The site on this YtkA-like domain-containing protein, from an unclassified Bdellovibrio, poses a problem of mixed chemistry. Methionines, prolines and a histidine lie among acidic side chains and exposed backbone groups, so a binder must cover nonpolar surface while still giving polar atoms a partner.

Target sequence: MRYVLVLLMALSFETAFAKKKGKAPEGCDMYFSQQKFCGVVTWTKKPVVVAAPTAKDAAEFDLKLWDLNQGRQLNKPAVLKADQQLVVSLYMPDMGHGSEPVVLKKDDKVPGLYHVTQVLFSMEGAWEIRGRIQQGTKTIDSAAMPFMFK

Starting binder, a 69-residue minibinder: QVTLTPKLRREMRKKARRIGREYDRKFAELEAAGEATPAAQRALQLEDAQELRRLMAEFYRKARRQQQQ

A model of the two together, with the target as the first chain:
């Protein structure tokens, strides 16, 4: 009985993204189910496989967040509160490991738009592009998009 | 470029998963202490990524040596 509790605690850190991720609404690449934000991913520089990747080889994408609290149309930009922030990361479930941090920049003019750069996949295989919304230092929502890097 | 054999890939995966579990423990400690700021998370991710790169380099060197025999 006690060893089962320890196993469940250990699993909760790695599986929290998988277990809390409900089925995304149509057209959402990433769904933040607590905030009801729909993330749409658009590659602006496609991933390429290179032996020793540098910043020149890094992929880039735009992430547009839409607020679905007022309806399911993708027409109201999601705006984080002043004490909230978005964190984006890469994770490889097969290896149980991530990659180097990406660079996230909120667009200066377009609400809900983020530019994600230095997206470096360290090896071929199945990845997740992960997002977390934090309030202070606490994660209050999360989402993931599966991605096959070949 | 040298590729990893299935055996070497499995061995590397096992060690990579241990590195990932240690990252998860350290992150959980930061959160429990209220210290999981974006800067602290980025620093931990960089350390973790460096450890993974060293592991990969070790295994690719091993694969290269096996090919040269």
């Amino acid at each position: 009985m006690r060893y089962v509790l320890v196993l469940l605690m250990a699993l909760s850190f790695e599986t929290a993204f998988a277990k809390k991720k409900g089925k995304a609404p149509e057209g959402c690449d990433m769904y933040f189910s607590q905030q009801k934000f729909c993330g749409v991913v658009t590659w602006t520089k496609k991933p390429v496989v290179v032996a020793a990747p540098t910043a020149k080889d890094a992929a880039e994408f735009d992430l547009k967040l839409w607020d679905l609290n007022q309806g399911r149309q993708l027409n109201k930009p999601a705006v984080l509160k002043a004490d909230q922030q978005l964190v984006v990361s890469l994770y490889m479930p097969d290896m149980g490991h991530g990659s180097e941090p990406v660079v996230l920049k909120k667009d200066d003019k377009v609400p809900g738009l983020y530019h994600v750069t230095q997206v470096l996949f360290s090896m071929e295989g199945a990845w997740e592009i992960r997002g977390r919304i934090q309030q202070g230092t606490k994660t209050i929502d999360s989402a993931a998009m599966p991605f096959m890097f070949k | 470029q040298v590729t990893l054999t299935p055996k070497l890939r499995r061995e590397m995966r096992k060690k990579a998963r241990r590195i990932g579990r240690e990252y998860d423990r350290k992150f959980a400690e930061l959160e429990a202490a209220g210290e999981a700021t974006p800067a602290a998370q980025r620093a931990l991710q960089l350390e973790d990524a460096q450890e993974l790169r060293r592991l990969m380099a070790e295994f690719y060197r091993k694969a290269r040596r096996q090919q040269q025999q």

Nothing here is measured: all structures and outcomes are computed predictions. At the start, the binder's first helix lies against target Pro93 to His97, while its second runs past target Gln85, His97, Glu100, Pro101 and Ser122.

Step 1 combines p.Ala36Arg, p.Asp48Val and p.Ala49Asn, and predicted target engagement falls sharply relative to the starting design. Binder Asp48 originally hydrogen-bonds to target His97, Ala49 rests on target Glu100, and Ala36 only grazes the target. Valine cannot make that hydrogen bond, but the variant has no reliable pose and the loss cannot be assigned to one replacement.

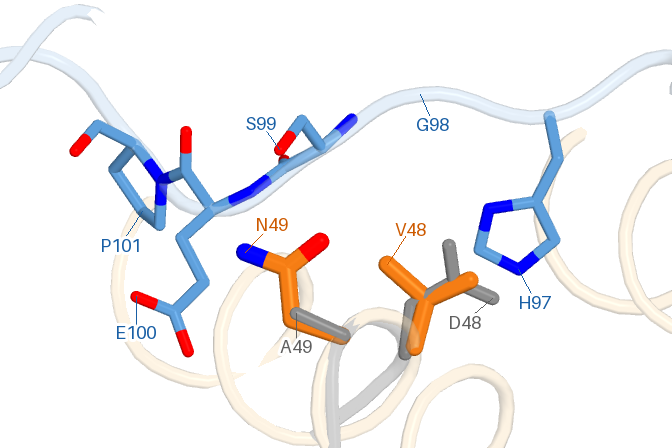
Replacements p.Ala49Asn and p.Asp48Val, overlaid on the earlier pose near target His97, Glu100 and Pro101, with old side chains gray, new ones orange and target residues blue. Dashes in these pictures mark polar contacts in a single prediction; a bond that most other predictions lack is treated as absent in the text.

For p.Leu52Tyr in step 2, predicted binding holds steady. Tyrosine lies against target His97 as leucine does, with no additional partner. Elsewhere, binder Met12 gains contact with target Met95, while binder Arg42 loses target Pro101 and Val102. Leu52 stays.

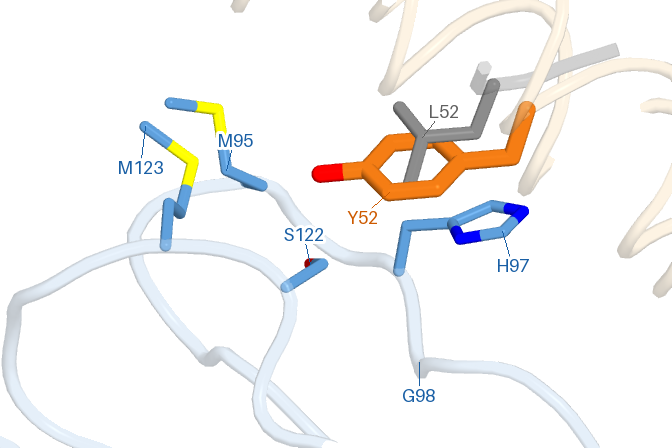
Replacement p.Leu52Tyr, with target Met95, His97, Ser122 and Met123.

With p.Asp48Asn in step 3, binding is expected to decrease, and the pose becomes uncertain. Asparagine is about the size of aspartate but neutral, which suggests that the carboxylate helps hold target His97 in this design. Asp48 stays.

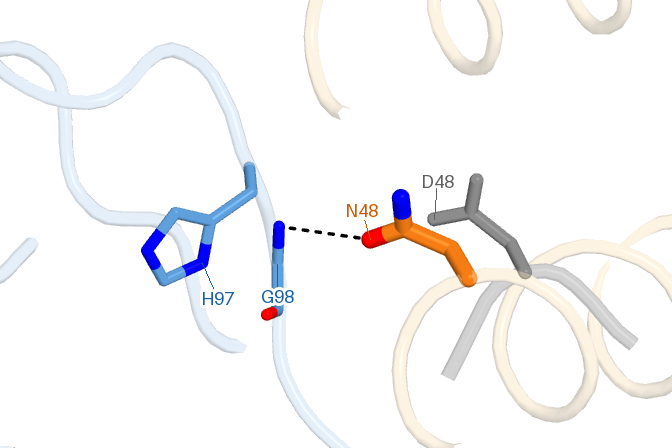
Replacement p.Asp48Asn, with target His97 and Gly98.

In step 4, p.Pro38Ala moves predicted binding in neither direction and is not kept. Proline, early in the second helix, rests against target Gln85, which the smaller alanine hardly reaches. That contact apparently contributes little.

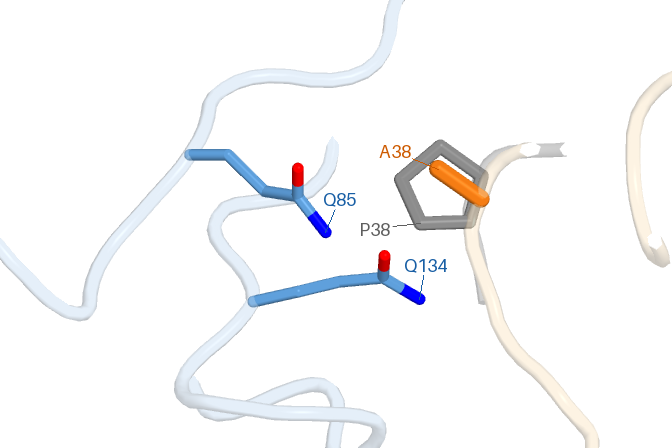
Replacement p.Pro38Ala, with target Gln85 and Gln134.

Step 5, p.Gln41Leu, leaves modelled binding about as it is. Leucine cannot reproduce the glutamine's hydrogen bonds to target Arg132 and Gln134. The pose shifts, however, and new contacts with target His97, Ser99 and Met123 may offset these and other losses. Gln41 stays.

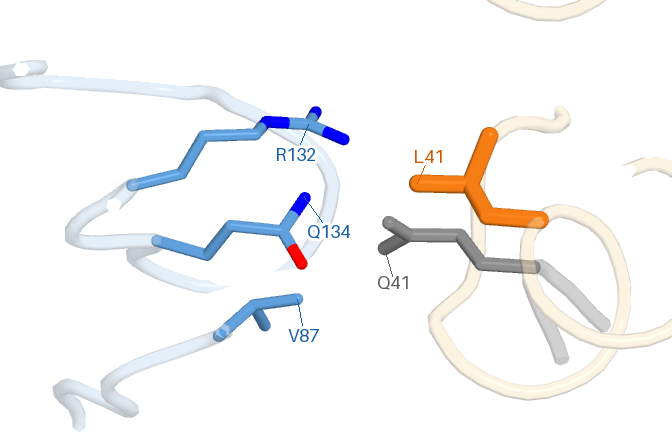
Replacement p.Gln41Leu, with target Val87, Arg132 and Gln134.

The p.Leu52Trp variant of step 6 is predicted to engage the target far more strongly, and becomes the best design so far. Where leucine meets only target His97, tryptophan also reaches Met95, Ser122 and Met123 and hydrogen-bonds to Ser122. Binder Met12 gains contact with target Met95 too. Since tyrosine brings no benefit here, the likely advantage is the broad indole, which spans the histidine and methionines, rather than aromatic character alone.

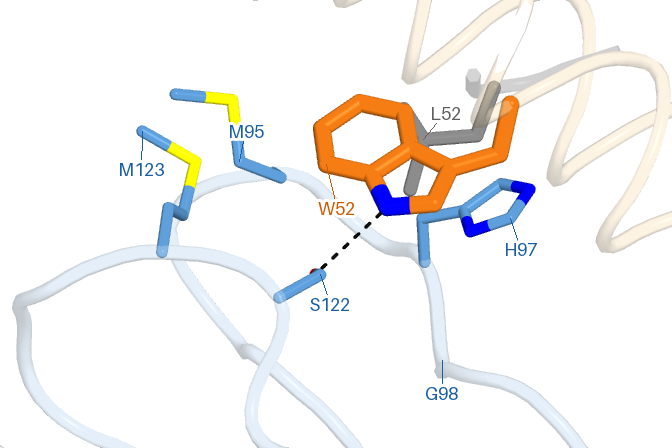
Replacement p.Leu52Trp, with target Met95, His97, Ser122 and Met123.

In step 7, p.Arg9Tyr improves predicted engagement and is carried forward. On the first helix, a salt bridge to target Asp94 becomes a hydrogen bond, and contact with target Met95 persists. Binder Arg13, already paired with Asp94, adds a hydrogen bond to its backbone. A second positive charge may be unnecessary here, while a ring plausibly suits the methionine.

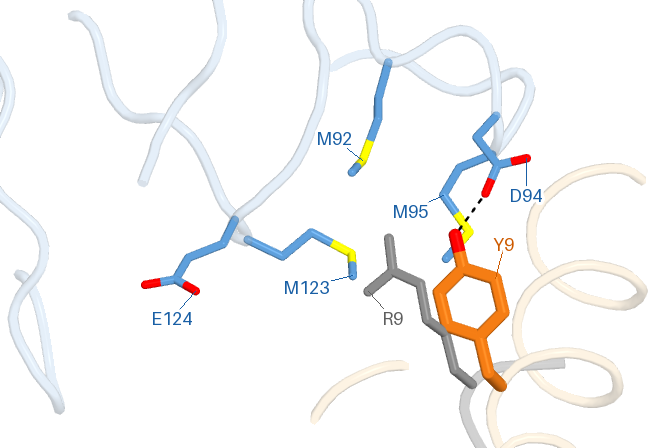
Replacement p.Arg9Tyr, with target Met92, Asp94, Met95 and Met123.

Step 8 joins p.Tyr9Leu, p.Met12Phe and p.Glu31Phe; predicted binding worsens greatly, and no dependable pose emerges. Leucine lacks the hydroxyl that binds target Asp94, a rigid ring replaces the flexible methionine against target Met95 and Met123, and another ring replaces a glutamate near target Thr137 and Thr139. Any of these could contribute, and none is kept.

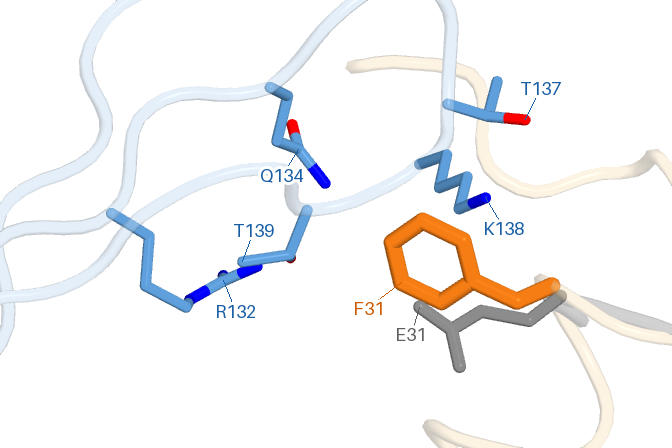
Replacement p.Glu31Phe, overlaid on the earlier pose near target Arg132, Gln134, Thr137 and Thr139.

With p.Gly20His, p.Arg53Asn and p.Met56Thr in step 9, binding is expected to fall well below that of the best design so far. Position 53 trades its salt bridge with target Glu100 for a hydrogen bond, Thr56 still meets target Ser122, and His20, like glycine, only skims target Gly96 and His97. The pose shifts, and binder Tyr9 and Arg13 lose their polar bonds to target Asp94. Weaker pairing with both acidic residues may explain why the set fails.

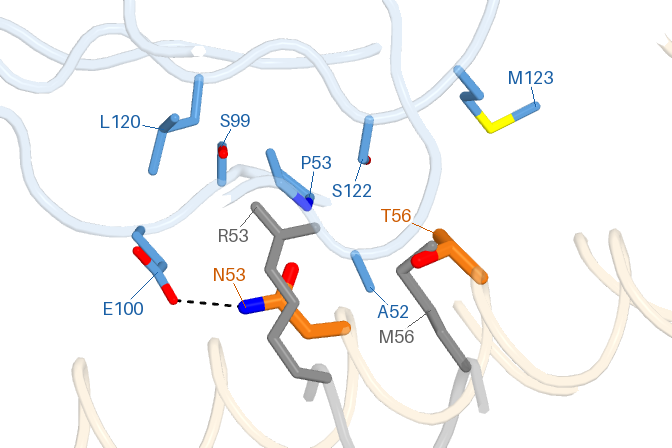
Replacements p.Arg53Asn and p.Met56Thr, with target Glu100, Leu120, Ser122 and Met123.

In step 10, p.Ala16Ser has little effect on predicted binding and is not adopted. Serine keeps alanine's contact with target Met95 and hydrogen-bonds to its backbone. Binder Phe27 gains target Arg132, but binder Arg13 loses its bond to the Asp94 backbone and Arg53 leaves Ser122, so the changes may cancel.

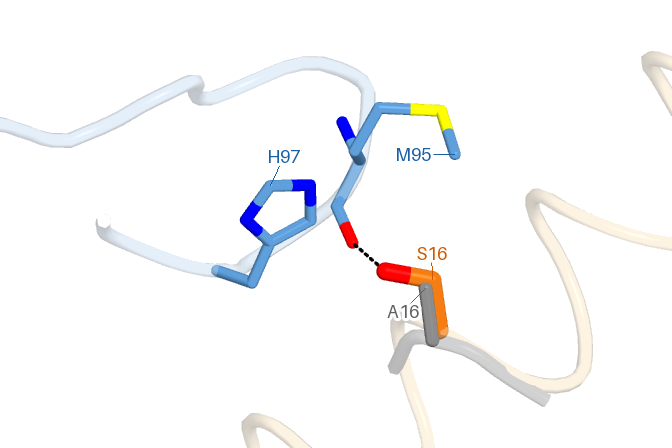
Replacement p.Ala16Ser, with target Met95 and His97.

Step 11 combines p.Ala16Ser with p.Pro38Leu and p.Gln45Glu, which boosts predicted binding; all three are kept. Ser16 again binds the target Met95 backbone, while Leu38 and Glu45 retain their predecessors' contacts with target Gln85 and Pro101. Elsewhere, binder Phe27 settles on target Arg132 and binder Glu31 bonds to the target Thr139 backbone, although the Asp48 bond to target His97 is among the losses. Serine alone makes little difference, so the gain appears to need at least one of the other replacements.

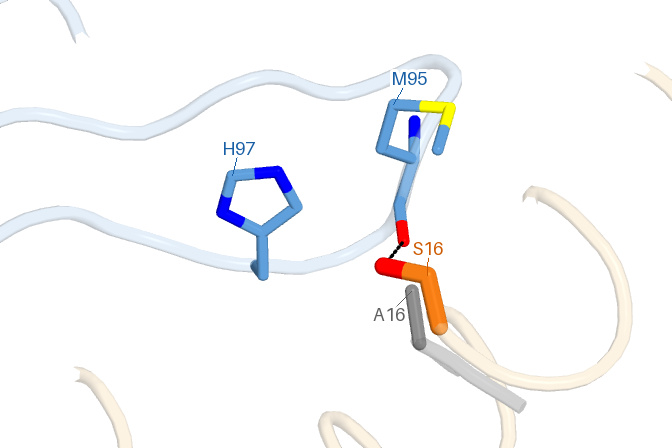
Replacement p.Ala16Ser within the combined variant, with target Met95 and His97.

The step 12 variant, with p.Ser16Ala, p.Glu45Tyr and p.Trp52Tyr, is predicted to engage the target far less strongly and is discarded. Tyr45 adds hydrogen bonds to the backbone of target Leu90 and Ser99, but Ala16 loses the Met95 bond, and Tyr52 holds target His97 without reaching Ser122 or Met123. Steps 2 and 6 make loss of the indole the likeliest cause, though it is not isolated here.

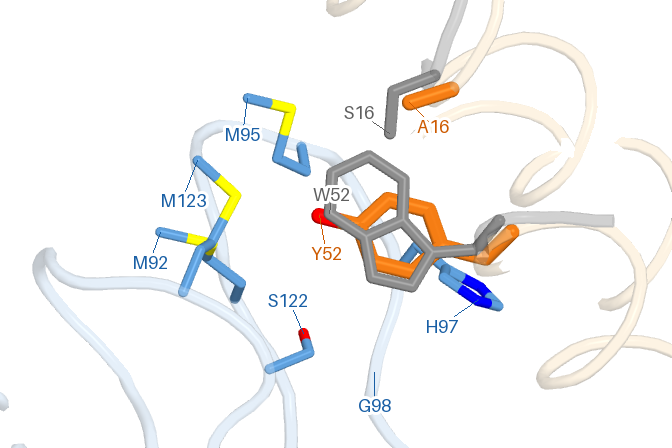
Replacements p.Trp52Tyr and p.Ser16Ala, with target Met95, His97, Ser122 and Met123.

In step 13, p.Ala49Pro greatly reduces predicted engagement, leaving no trustworthy pose. Alanine sits within the second helix, against target Glu100. Proline lacks the amide hydrogen that a helix needs and probably distorts the segment carrying Trp52 and Arg53. Ala49 stays.

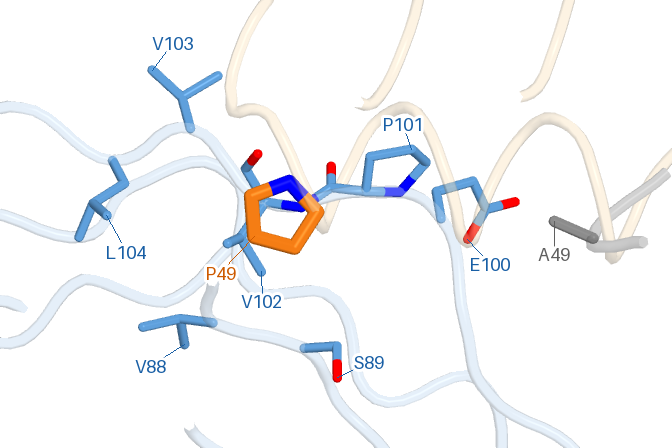
Replacement p.Ala49Pro, overlaid on the earlier pose near target Glu100, Pro101 and Val102.

For p.Ile19Leu in step 14, predicted binding is essentially unchanged. Isoleucine has no stable target contact by this stage, and leucine merely brushes target His97, consistent with a peripheral position. Ile19 stays.

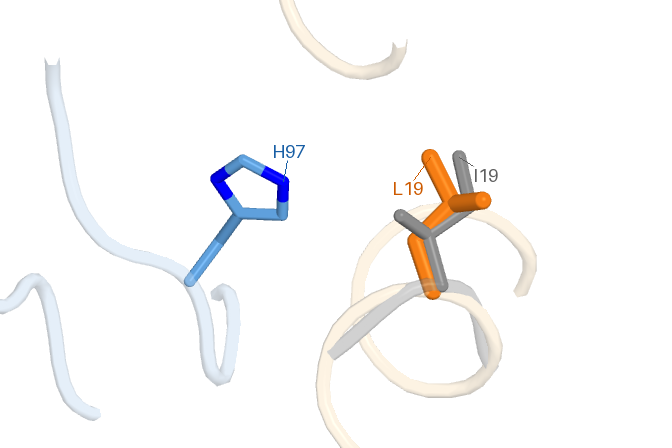
Replacement p.Ile19Leu beside target His97, with the earlier binder overlaid on the new pose.

With p.Gln41Ala, p.Trp52Gln and p.Met56Asn in step 15, binding is expected to drop steeply. Ala41 gives up the bonds to target Arg132 and Gln134, Gln52 retains only target His97, and Asn56 scarcely reaches target Ser122 and Met123. The pose shifts, and binder Arg17 releases target Met95. Because step 5 tolerates loss of Gln41, thinner nonpolar cover at positions 52 and 56 is the more plausible cause. The set is rejected.

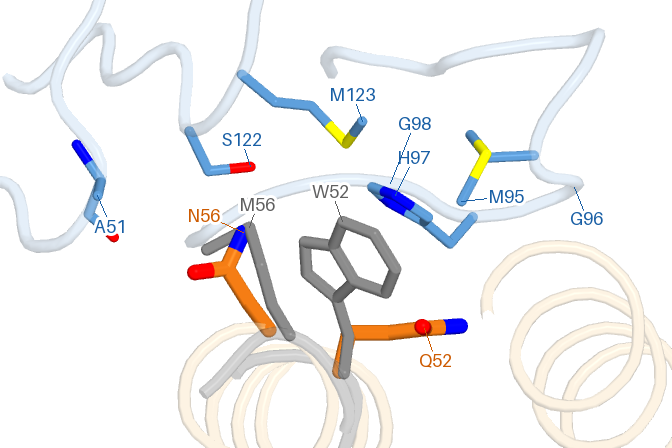
Replacements p.Trp52Gln and p.Met56Asn, with target Met95, His97, Ser122 and Met123.

In step 16, p.Glu31Asn pushes predicted binding down. Glutamate hydrogen-bonds to target Thr139, including its backbone, whereas the shorter, neutral asparagine only grazes target Thr137. Binder Phe27 also loses target Arg132, and Gln41 its bond to target Gln134, suggesting that Glu31 steadies this edge of the interface. It stays.

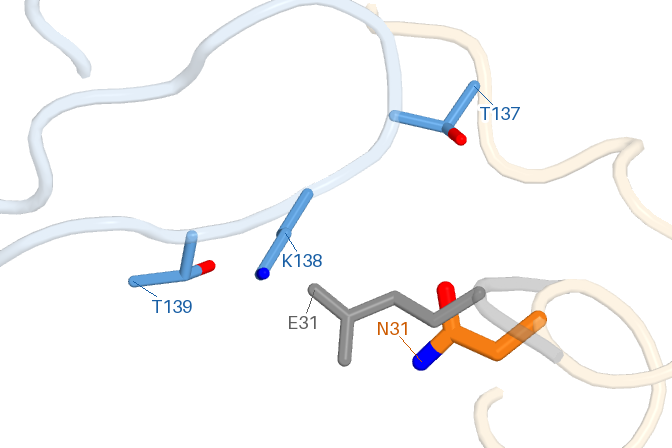
Replacement p.Glu31Asn, with target Thr137, Lys138 and Thr139.

Step 17, p.Lys15Glu, leaves modelled binding level and is not kept. Neither side chain makes lasting contact with the target, which probably explains why the charge reversal is tolerated, although binder Glu31 loses its bond to the target Thr139 backbone.

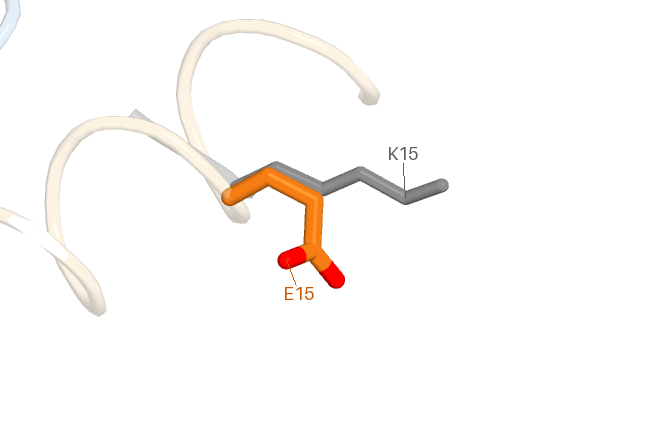
Replacement p.Lys15Glu, with no target residue close enough to be drawn.

The best design overall is that of step 11, carrying p.Arg9Tyr, p.Ala16Ser, p.Pro38Leu, p.Gln45Glu and p.Leu52Trp. It is predicted to bind far better than the start, with a confidently modelled interface.

Final sequence: QVTLTPKLYREMRKKSRRIGREYDRKFAELEAAGEATLAAQRALELEDAQEWRRLMAEFYRKARRQQQQ

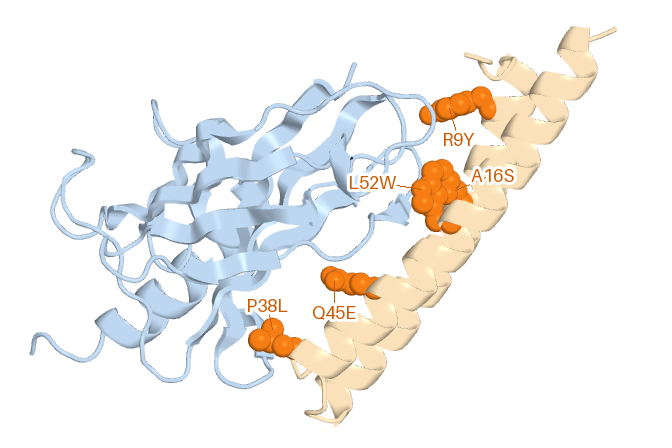
The whole final complex, with the target pale blue, the binder pale orange and side chains that differ from the start as orange spheres.

Above all, the predictions favor tryptophan at binder position 52, covering target His97, Ser122 and Met123, with Met56 alongside. At target Asp94 and Met95, they favor a tyrosine at position 9, offering both a ring and a hydroxyl, in an interface that also includes Met12, Ser16, Arg13 and Arg17. Toward the edges, they favor a long acidic side chain at position 31 for target Thr139, and the best design retains a positive one at 53 for target Glu100. Ser16, Leu38 and Glu45 are supported only as a group, while positions 15, 19 and 41 tolerate the single replacements tried.

The predictions argue against proline at position 49, asparagine at 31 and smaller side chains at 52. They also disfavor neutralizing Asp48, although this is tested only in the starting design. An added hydrogen bond does not by itself ensure a predicted gain; the largest one comes from a side chain broad enough to span the target's histidine and methionines.